# Substitutions in a minibinder against a Leptospiraceae TIGR04452 family lipoprotein

The target is a TIGR04452 family lipoprotein from Leptospiraceae.

Target sequence: MVPILLLGLSFFVRCSSEETISVEDAQSQVFSAVQYVSKKCGDPAPSPPLIVFDEVYKRNLDLCTIAITRTECPFLGYPISCVLMYLDKEASNIPWYVNYEELNKIKFP

Starting binder: SPEEERRLSRLAEFVKNLLEYEVRYNLEERGISKEEVIRMLQSQLTQITFIVEGAKEAGMSPALIRFFELLRRIIIEILQDVINN

Folding the sequences together gives this model.
Amino acid sequence: MVPILLLGLSFFVRCSSEETISVEDAQSQVFSAVQYVSKKCGDPAPSPPLIVFDEVYKRNLDLCTIAITRTECPFLGYPISCVLMYLDKEASNIPWYVNYEELNKIKFP
Amino acid sequence: SPEEERRLSRLAEFVKNLLEYEVRYNLEERGISKEEVIRMLQSQLTQITFIVEGAKEAGMSPALIRFFELLRRIIIEILQDVINN
Repeated sequence: MVPILLLGLSFFVRCSSEETISVEDAQSQVFSAVQYVSKKCGDPAPSPPLIVFDEVYKRNLDLCTIAITRTECPFLGYPISCVLMYLDKEASNIPWYVNYEELNKIKFP
Repeated sequence: SPEEERRLSRLAEFVKNLLEYEVRYNLEERGISKEEVIRMLQSQLTQITFIVEGAKEAGMSPALIRFFELLRRIIIEILQDVINN
């Protein structure tokens, strides 16, 4: 029991706010998310490709790739949350995932 | 900081150009209906609204919060252009 919790804590600490991901690993994660949605929808990936230029904060990358995997069909473009990959600050603690259904009721001008 | 504001301004311009390109490409090259493009832009508006609220909750810099609010305005403008044309 206790060893399992300690392993989980170690994994959590590894995912802490300061963690960054290399260009190659981040690009691979983005590519995997894009291929998943492209296959799911039967659509080509949007052009141009979403390019990772530098190491990125893991949390910002995860917010982007989670949003990609949740894209509804047809696959028309990258989610705006992917702009977070290009920031030099971590965008932690964004609660957008929890309130998703309520925001679908937003009226547009 | 002035450097941060300039960097964020360039990023906002890049995002605006990318979104405008994606809209045009979907409508003109892929033959995607206006209704589907509008639905995609509404999803983008939902996402950026969450990001603005989350940035405020996280106490991010005023420059970052203004940047996200600028992106929201850009999406609203593009959405209006698609609806009206």

The structures and binding effects described here may be plausible, but all are computed rather than measured.

## Leu18Lys/Ala63Val

What does Leu18Lys/Ala63Val do to the starting binder?

The pair is predicted to improve binding, and this variant becomes the current lead. In helix 1, the binder's Leu18 rests against target Pro48, whereas lysine only grazes target Tyr78. Binder position 63, in helix 3, has no lasting contact as either alanine or valine. These contacts do not explain the gain, and neither substitution can be credited alone.

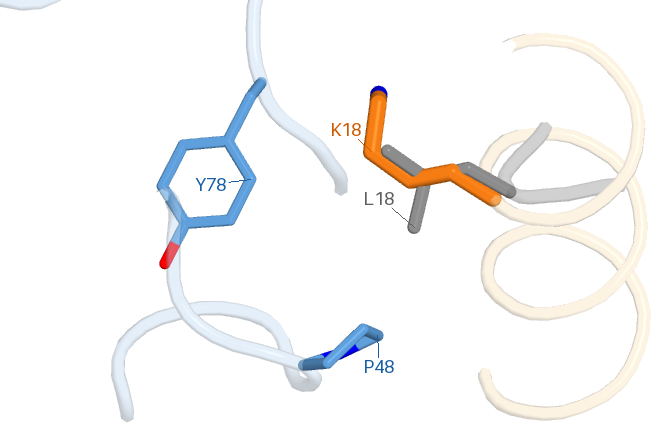
Leu18Lys near target Pro48 and Tyr78, with the old side chain gray, the new one orange and target residues blue. The close-ups each come from a single predicted structure, whose polar contacts are dashed; some don't hold up in repeat predictions, and the text doesn't count them.

## Gln44Ala

How does the current lead respond to Gln44Ala, in helix 2?

Predicted affinity falls sharply, and the substitution is dropped. The binder's Gln44 hydrogen-bonds to the backbone of target Tyr78 and Ile80 while lying against Pro79 between them. With alanine, the binder cannot be placed reliably. A methyl group cannot form those bonds, which suggests that the glutamine amide anchors the helix.

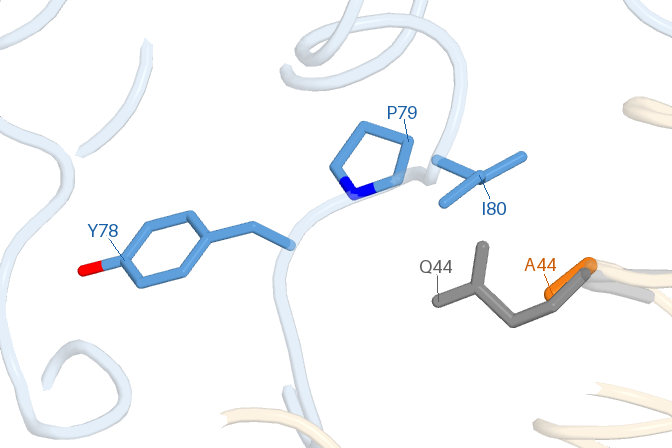
Gln44Ala laid onto the earlier design's pose, with target Tyr78, Pro79 and Ile80.

## Tyr21His/Glu22Trp

What follows when Tyr21His/Glu22Trp changes two neighbors in helix 1?

The variant is predicted to be severely damaging and is discarded. In the current lead, Tyr21 covers target Ser47 and Pro48, and the binder's Glu22 sits against target Gly77. The variant yields no trustworthy complex. Histidine may offer too little surface, or tryptophan may crowd the target loop, but the two effects cannot be separated.

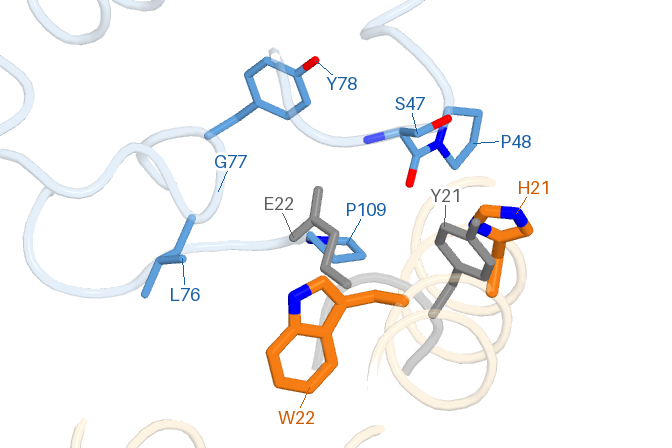
Tyr21His/Glu22Trp with target residues including Ser47, Pro48 and Gly77.

## Phe67Asp

What is the effect of Phe67Asp, in helix 3?

It is computed to be strongly unfavorable, so phenylalanine stays. The ring leans on target Val83, while aspartate finds no stable partner. The binder shifts, gaining contacts along helix 1 but losing the hydrogen bond from its Gln47 to target Ser81 and the contact of its Phe68 with target Leu87. A short, charged side chain probably suits this nonpolar patch poorly.

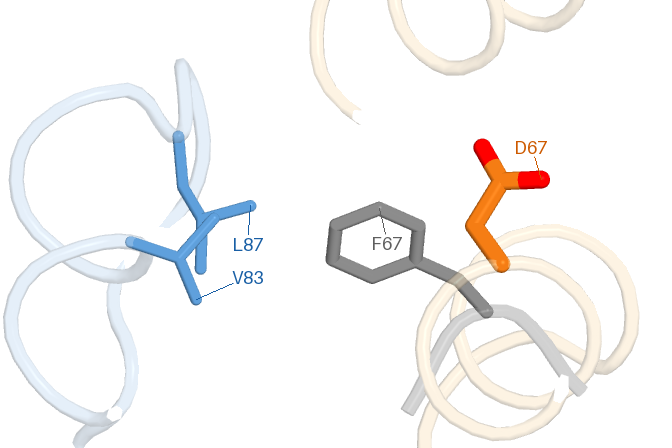
Phe67Asp beside target Val83 and Leu87.

## Ser61Trp/Leu64Tyr

Do the aromatic rings of Ser61Trp/Leu64Tyr alter predicted binding?

Together they are predicted to be neutral, and the current lead stands. The binder's loop residue Ser61 brushes target Lys89, whereas tryptophan makes no consistent contact. In helix 3, Leu64 meets target Leu87, and tyrosine meets target Lys89 instead. The variant seems to trade contacts of similar worth.

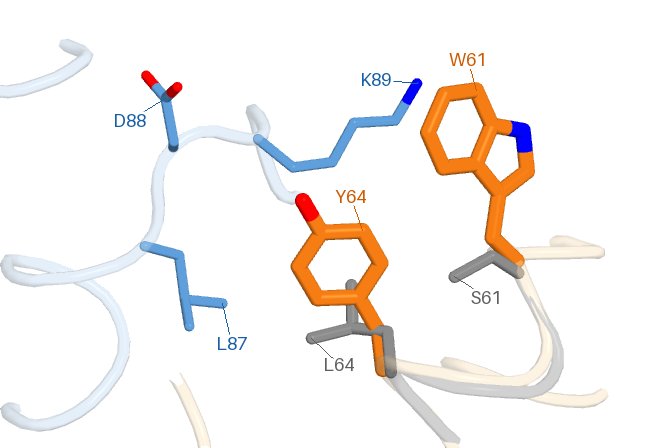
Ser61Trp/Leu64Tyr near target Leu87, Asp88 and Lys89.

## Leu11Tyr

How does Leu11Tyr, in helix 1, fare?

It is predicted to impair binding greatly and is not kept. Leucine and tyrosine both lie against target Val83 and Tyr86, so the contacts do not account for the loss. The larger, more polar ring may simply fit less well. Touching the same residues is no guarantee of an equally good fit.

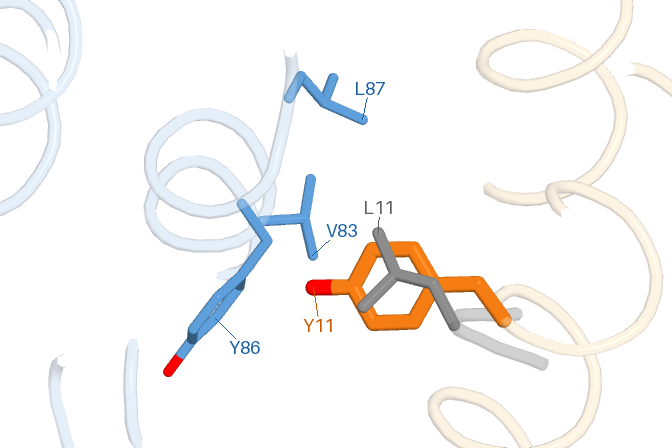
Leu11Tyr with target Val83, Tyr86 and Leu87.

## Asn26Asp/Gln47Ala

What happens when Asn26Asp/Gln47Ala replaces two binder amides?

Predicted affinity drops steeply, and neither substitution is retained. The binder's Asn26 touches target Leu76 and hydrogen-bonds to its backbone. The binder's Gln47 bonds to target Ser81 and nestles against target Pro79, Ile80 and Val98. No dependable arrangement emerges for the variant. Aspartate lacks the amide's hydrogen-bond donor and alanine has no polar side chain, so either could be responsible.

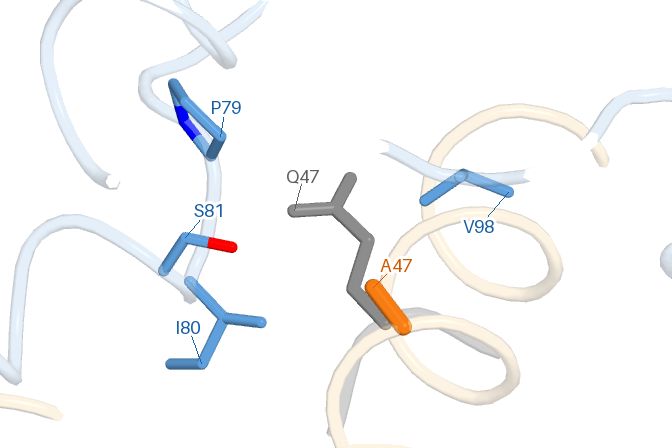
Gln47Ala laid onto the earlier design's pose, with target Pro79, Ile80, Ser81 and Val98.

## Leu45Val/Phe67Tyr

How does Leu45Val/Phe67Tyr compare with the current lead?

This variant is predicted to be deleterious and is set aside. The binder's Leu45 reaches target Phe108, a contact the shorter valine loses. At binder position 67, the ring moves from target Val83 to Leu87, and the hydrogen bond to target Ser81 disappears elsewhere. As with Phe67Asp, added polarity may be unwelcome, though valine could share the blame.

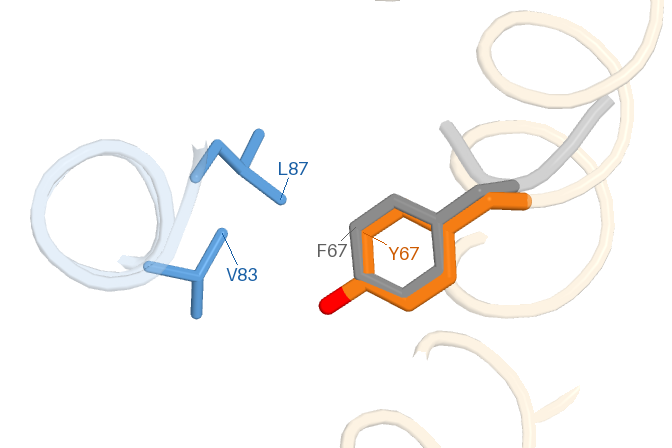
Phe67Tyr beside target Val83 and Leu87.

## Phe50Tyr

What does the hydroxyl added by Phe50Tyr do in helix 2?

It is predicted to be tolerated without benefit, so the current lead is unchanged. Phenylalanine touches target Pro95 and Glu102, while tyrosine has no persistent contact. Those particular contacts therefore appear to contribute little.

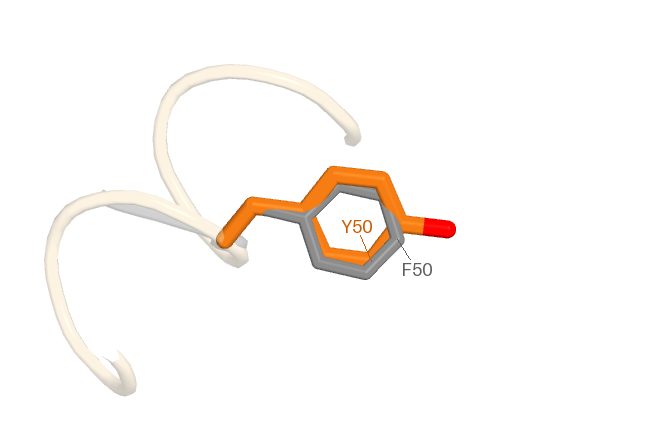
Phe50Tyr with the old binder laid onto the new pose and no target residue close enough to be drawn.

## Leu64Trp

What comes of Leu64Trp, in helix 3?

The substitution is computed to be unfavorable, and leucine remains. Tryptophan preserves the contact with target Leu87 and adds target Lys89, but the binder's Gln47 loses its bond to target Ser81. Since tyrosine is tolerated here alongside Ser61Trp, the difficulty may be the bulkier indole nudging the binder out of position.

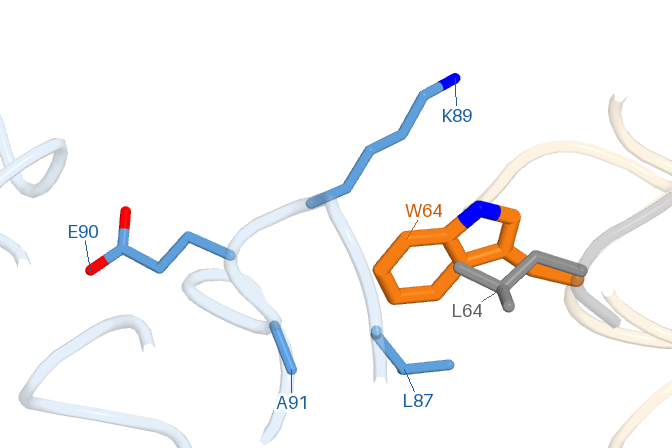
Leu64Trp among target Leu87, Lys89, Glu90 and Ala91.

## Gln42Val/Gln47Tyr

Which way does Gln42Val/Gln47Tyr, in helix 2, move predicted affinity?

Predicted affinity falls, and both glutamines stay. The binder's Gln42 has no regular partner, and valine only skims target Phe108. Tyrosine at binder position 47 contacts target Ala67, Ile80, Val98 and Tyr100 but gives up target Pro79 and the hydrogen bond to Ser81. The new packing may not repay that bond, although tyrosine is not tested alone.

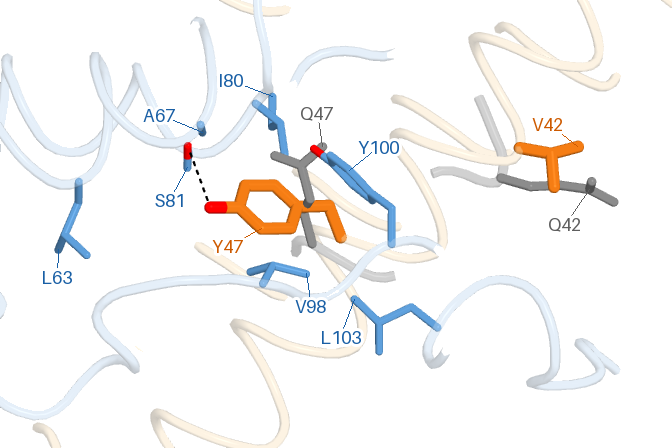
Gln42Val/Gln47Tyr with target residues including Ala67, Ile80, Ser81, Val98 and Tyr100.

## Glu4Leu/Phe68Leu

What results from the two leucines of Glu4Leu/Phe68Leu?

The pair is predicted to impair binding and is left behind. Replacing the binder's Glu4 removes a negative charge near target Asp88 without adding a contact. The binder's Phe68 spans target Leu84, Leu87 and Ile94, whereas leucine scarcely reaches the last of these. The bond to target Ser81 also goes. These losses plausibly outweigh any relief from repulsion.

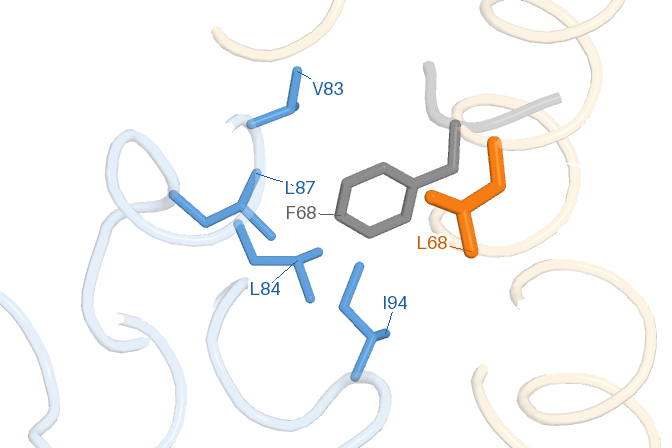
Phe68Leu with target Val83, Leu84, Leu87 and Ile94.

## Glu36Thr

How does Glu36Thr, in helix 2, affect the design?

Predicted affinity is essentially unchanged, and the substitution is not adopted. Glutamate and threonine both rest on target Pro74, a contact that apparently needs neither a charge nor a long side chain.

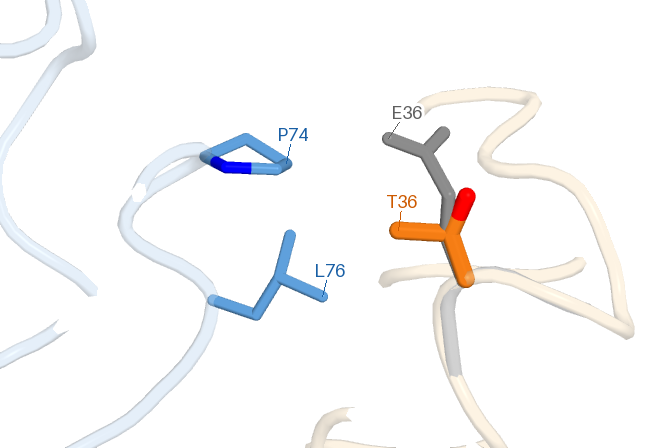
Glu36Thr near target Pro74 and Leu76, with the old binder laid onto the new pose.

## Gln42Phe

What does Gln42Phe do in the same helix?

It is predicted to be neutral, leaving the current lead in place. Phenylalanine settles against target Phe108, where glutamine has no lasting contact. An additional aromatic contact thus need not raise predicted affinity.

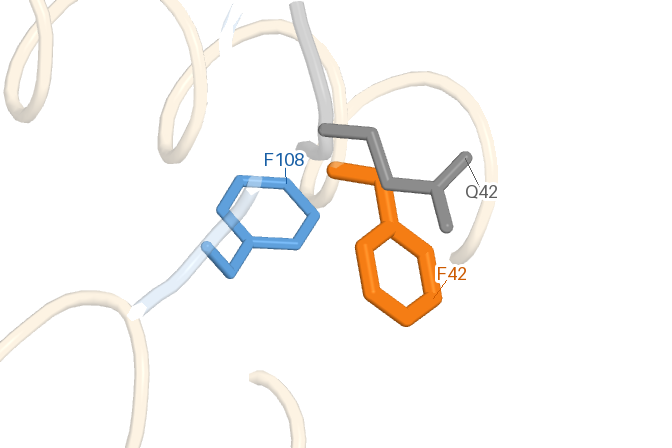
Gln42Phe beside target Phe108.

## Gln47Glu

What happens when Gln47Glu exchanges an amide for a carboxylate?

The substitution is predicted to be beneficial and joins the current lead. Glutamate loses target Val98 but preserves the contacts with target Pro79 and Ile80 and the hydrogen bond to Ser81. It also adds bonds to the backbone of target Ile80 and Ser81.

These target residues begin a helix, where backbone NH groups typically lack partners and a negative charge is welcome. Glutamate probably caps that helix end, offering two acceptor oxygens at glutamine's reach, which neither alanine nor tyrosine can match.

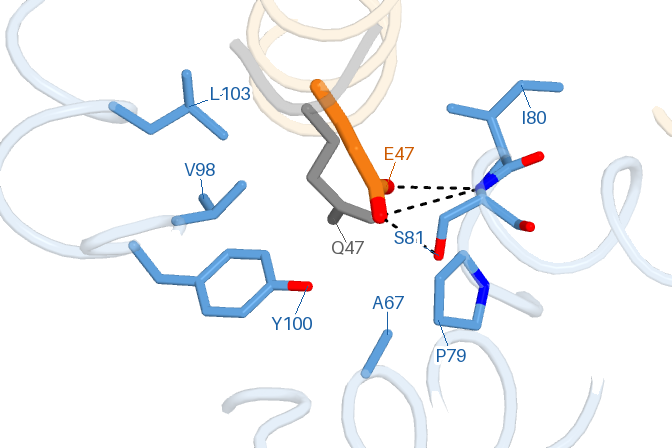
Gln47Glu with target residues including Pro79, Ile80, Ser81 and Val98.

## Glu4Arg/Ser43Met

How does the current lead respond to Glu4Arg/Ser43Met?

Predicted affinity rises, and both substitutions carry forward. The binder's Glu4 sits near the like-charged target Asp88, whereas arginine forms salt bridges with target Asp88 and Glu90. In helix 2, the binder's Ser43 has no stable contact, but methionine reaches target Glu72. The binder's Ser61 also gains a hydrogen bond to target Glu90. Turning repulsion into attraction is a likely contributor, though its share cannot be separated from methionine's.

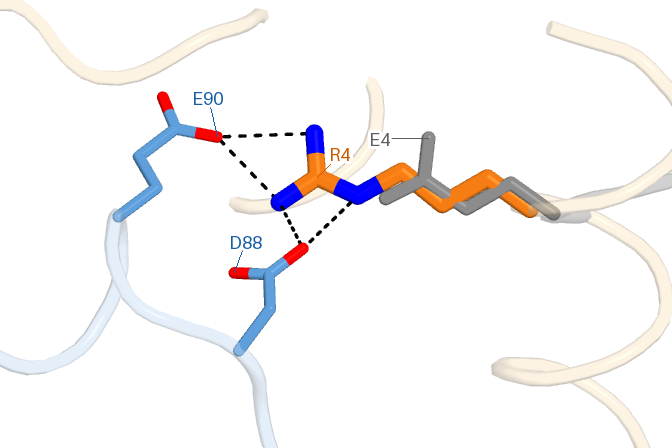
Glu4Arg with target Asp88 and Glu90.

## Asn26Tyr

What is the effect of Asn26Tyr, in helix 1?

It is predicted to be deleterious, so asparagine stays. Tyrosine still touches target Leu76 and adds Gly77, but its backbone hydrogen bond moves from the former to the latter. Among other losses, the binder's Arg30 no longer bonds to the backbone of target Phe75. Taken with the aspartate-containing variant, this suggests that a small, neutral amide suits this target loop.

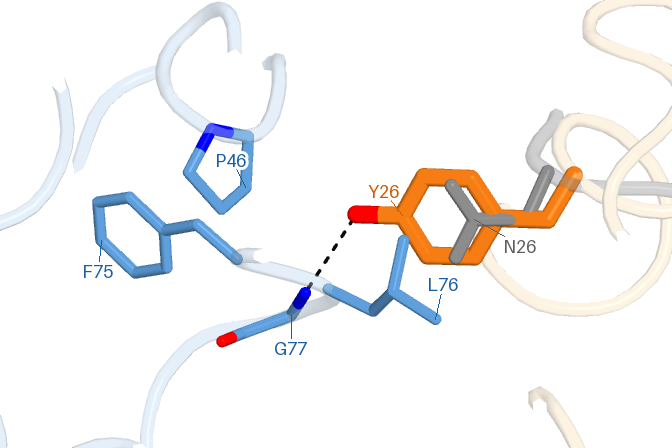
Asn26Tyr near target Pro46, Phe75, Leu76 and Gly77.

## Leu18Lys/Ala63Val with Gln47Glu and Glu4Arg/Ser43Met

The best design overall carries these five substitutions. It is predicted to bind far better than the starting binder, and its interface is modelled with confidence.

Final binder: SPERERRLSRLAEFVKNKLEYEVRYNLEERGISKEEVIRMLQMQLTEITFIVEGAKEAGMSPVLIRFFELLRRIIIEILQDVINN

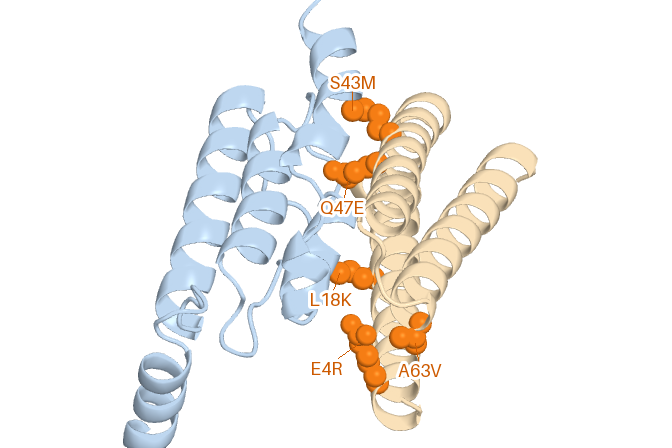
The whole final complex, with the target pale blue, the binder pale orange and side chains that differ from the start as orange spheres.

What does this target want from a binder? The predictions favor polar side chains that meet the target's backbone from Phe75 to Ser81. On the binder, that means glutamine at 44, glutamate at 47 to engage the target's helix end, and asparagine at 26, with Arg30 bonding nearby.

They also favor well-fitted nonpolar side chains against the target helix bearing Val83, Leu84 and Leu87: leucine at binder position 11, phenylalanine at 67 and probably 68, and leucine over tryptophan at 64. Arginine at binder position 4, facing target Asp88 and Glu90, is favored together with methionine at 43. Binder positions 36, 42 and 50 appear more permissive.

The predictions argue against truncating the binder's Gln44, placing tyrosine at 11 or 26, or putting an acid at 67. Extra packing is also a doubtful trade when it costs the hydrogen bond to target Ser81, whose loss recurs among unfavorable variants.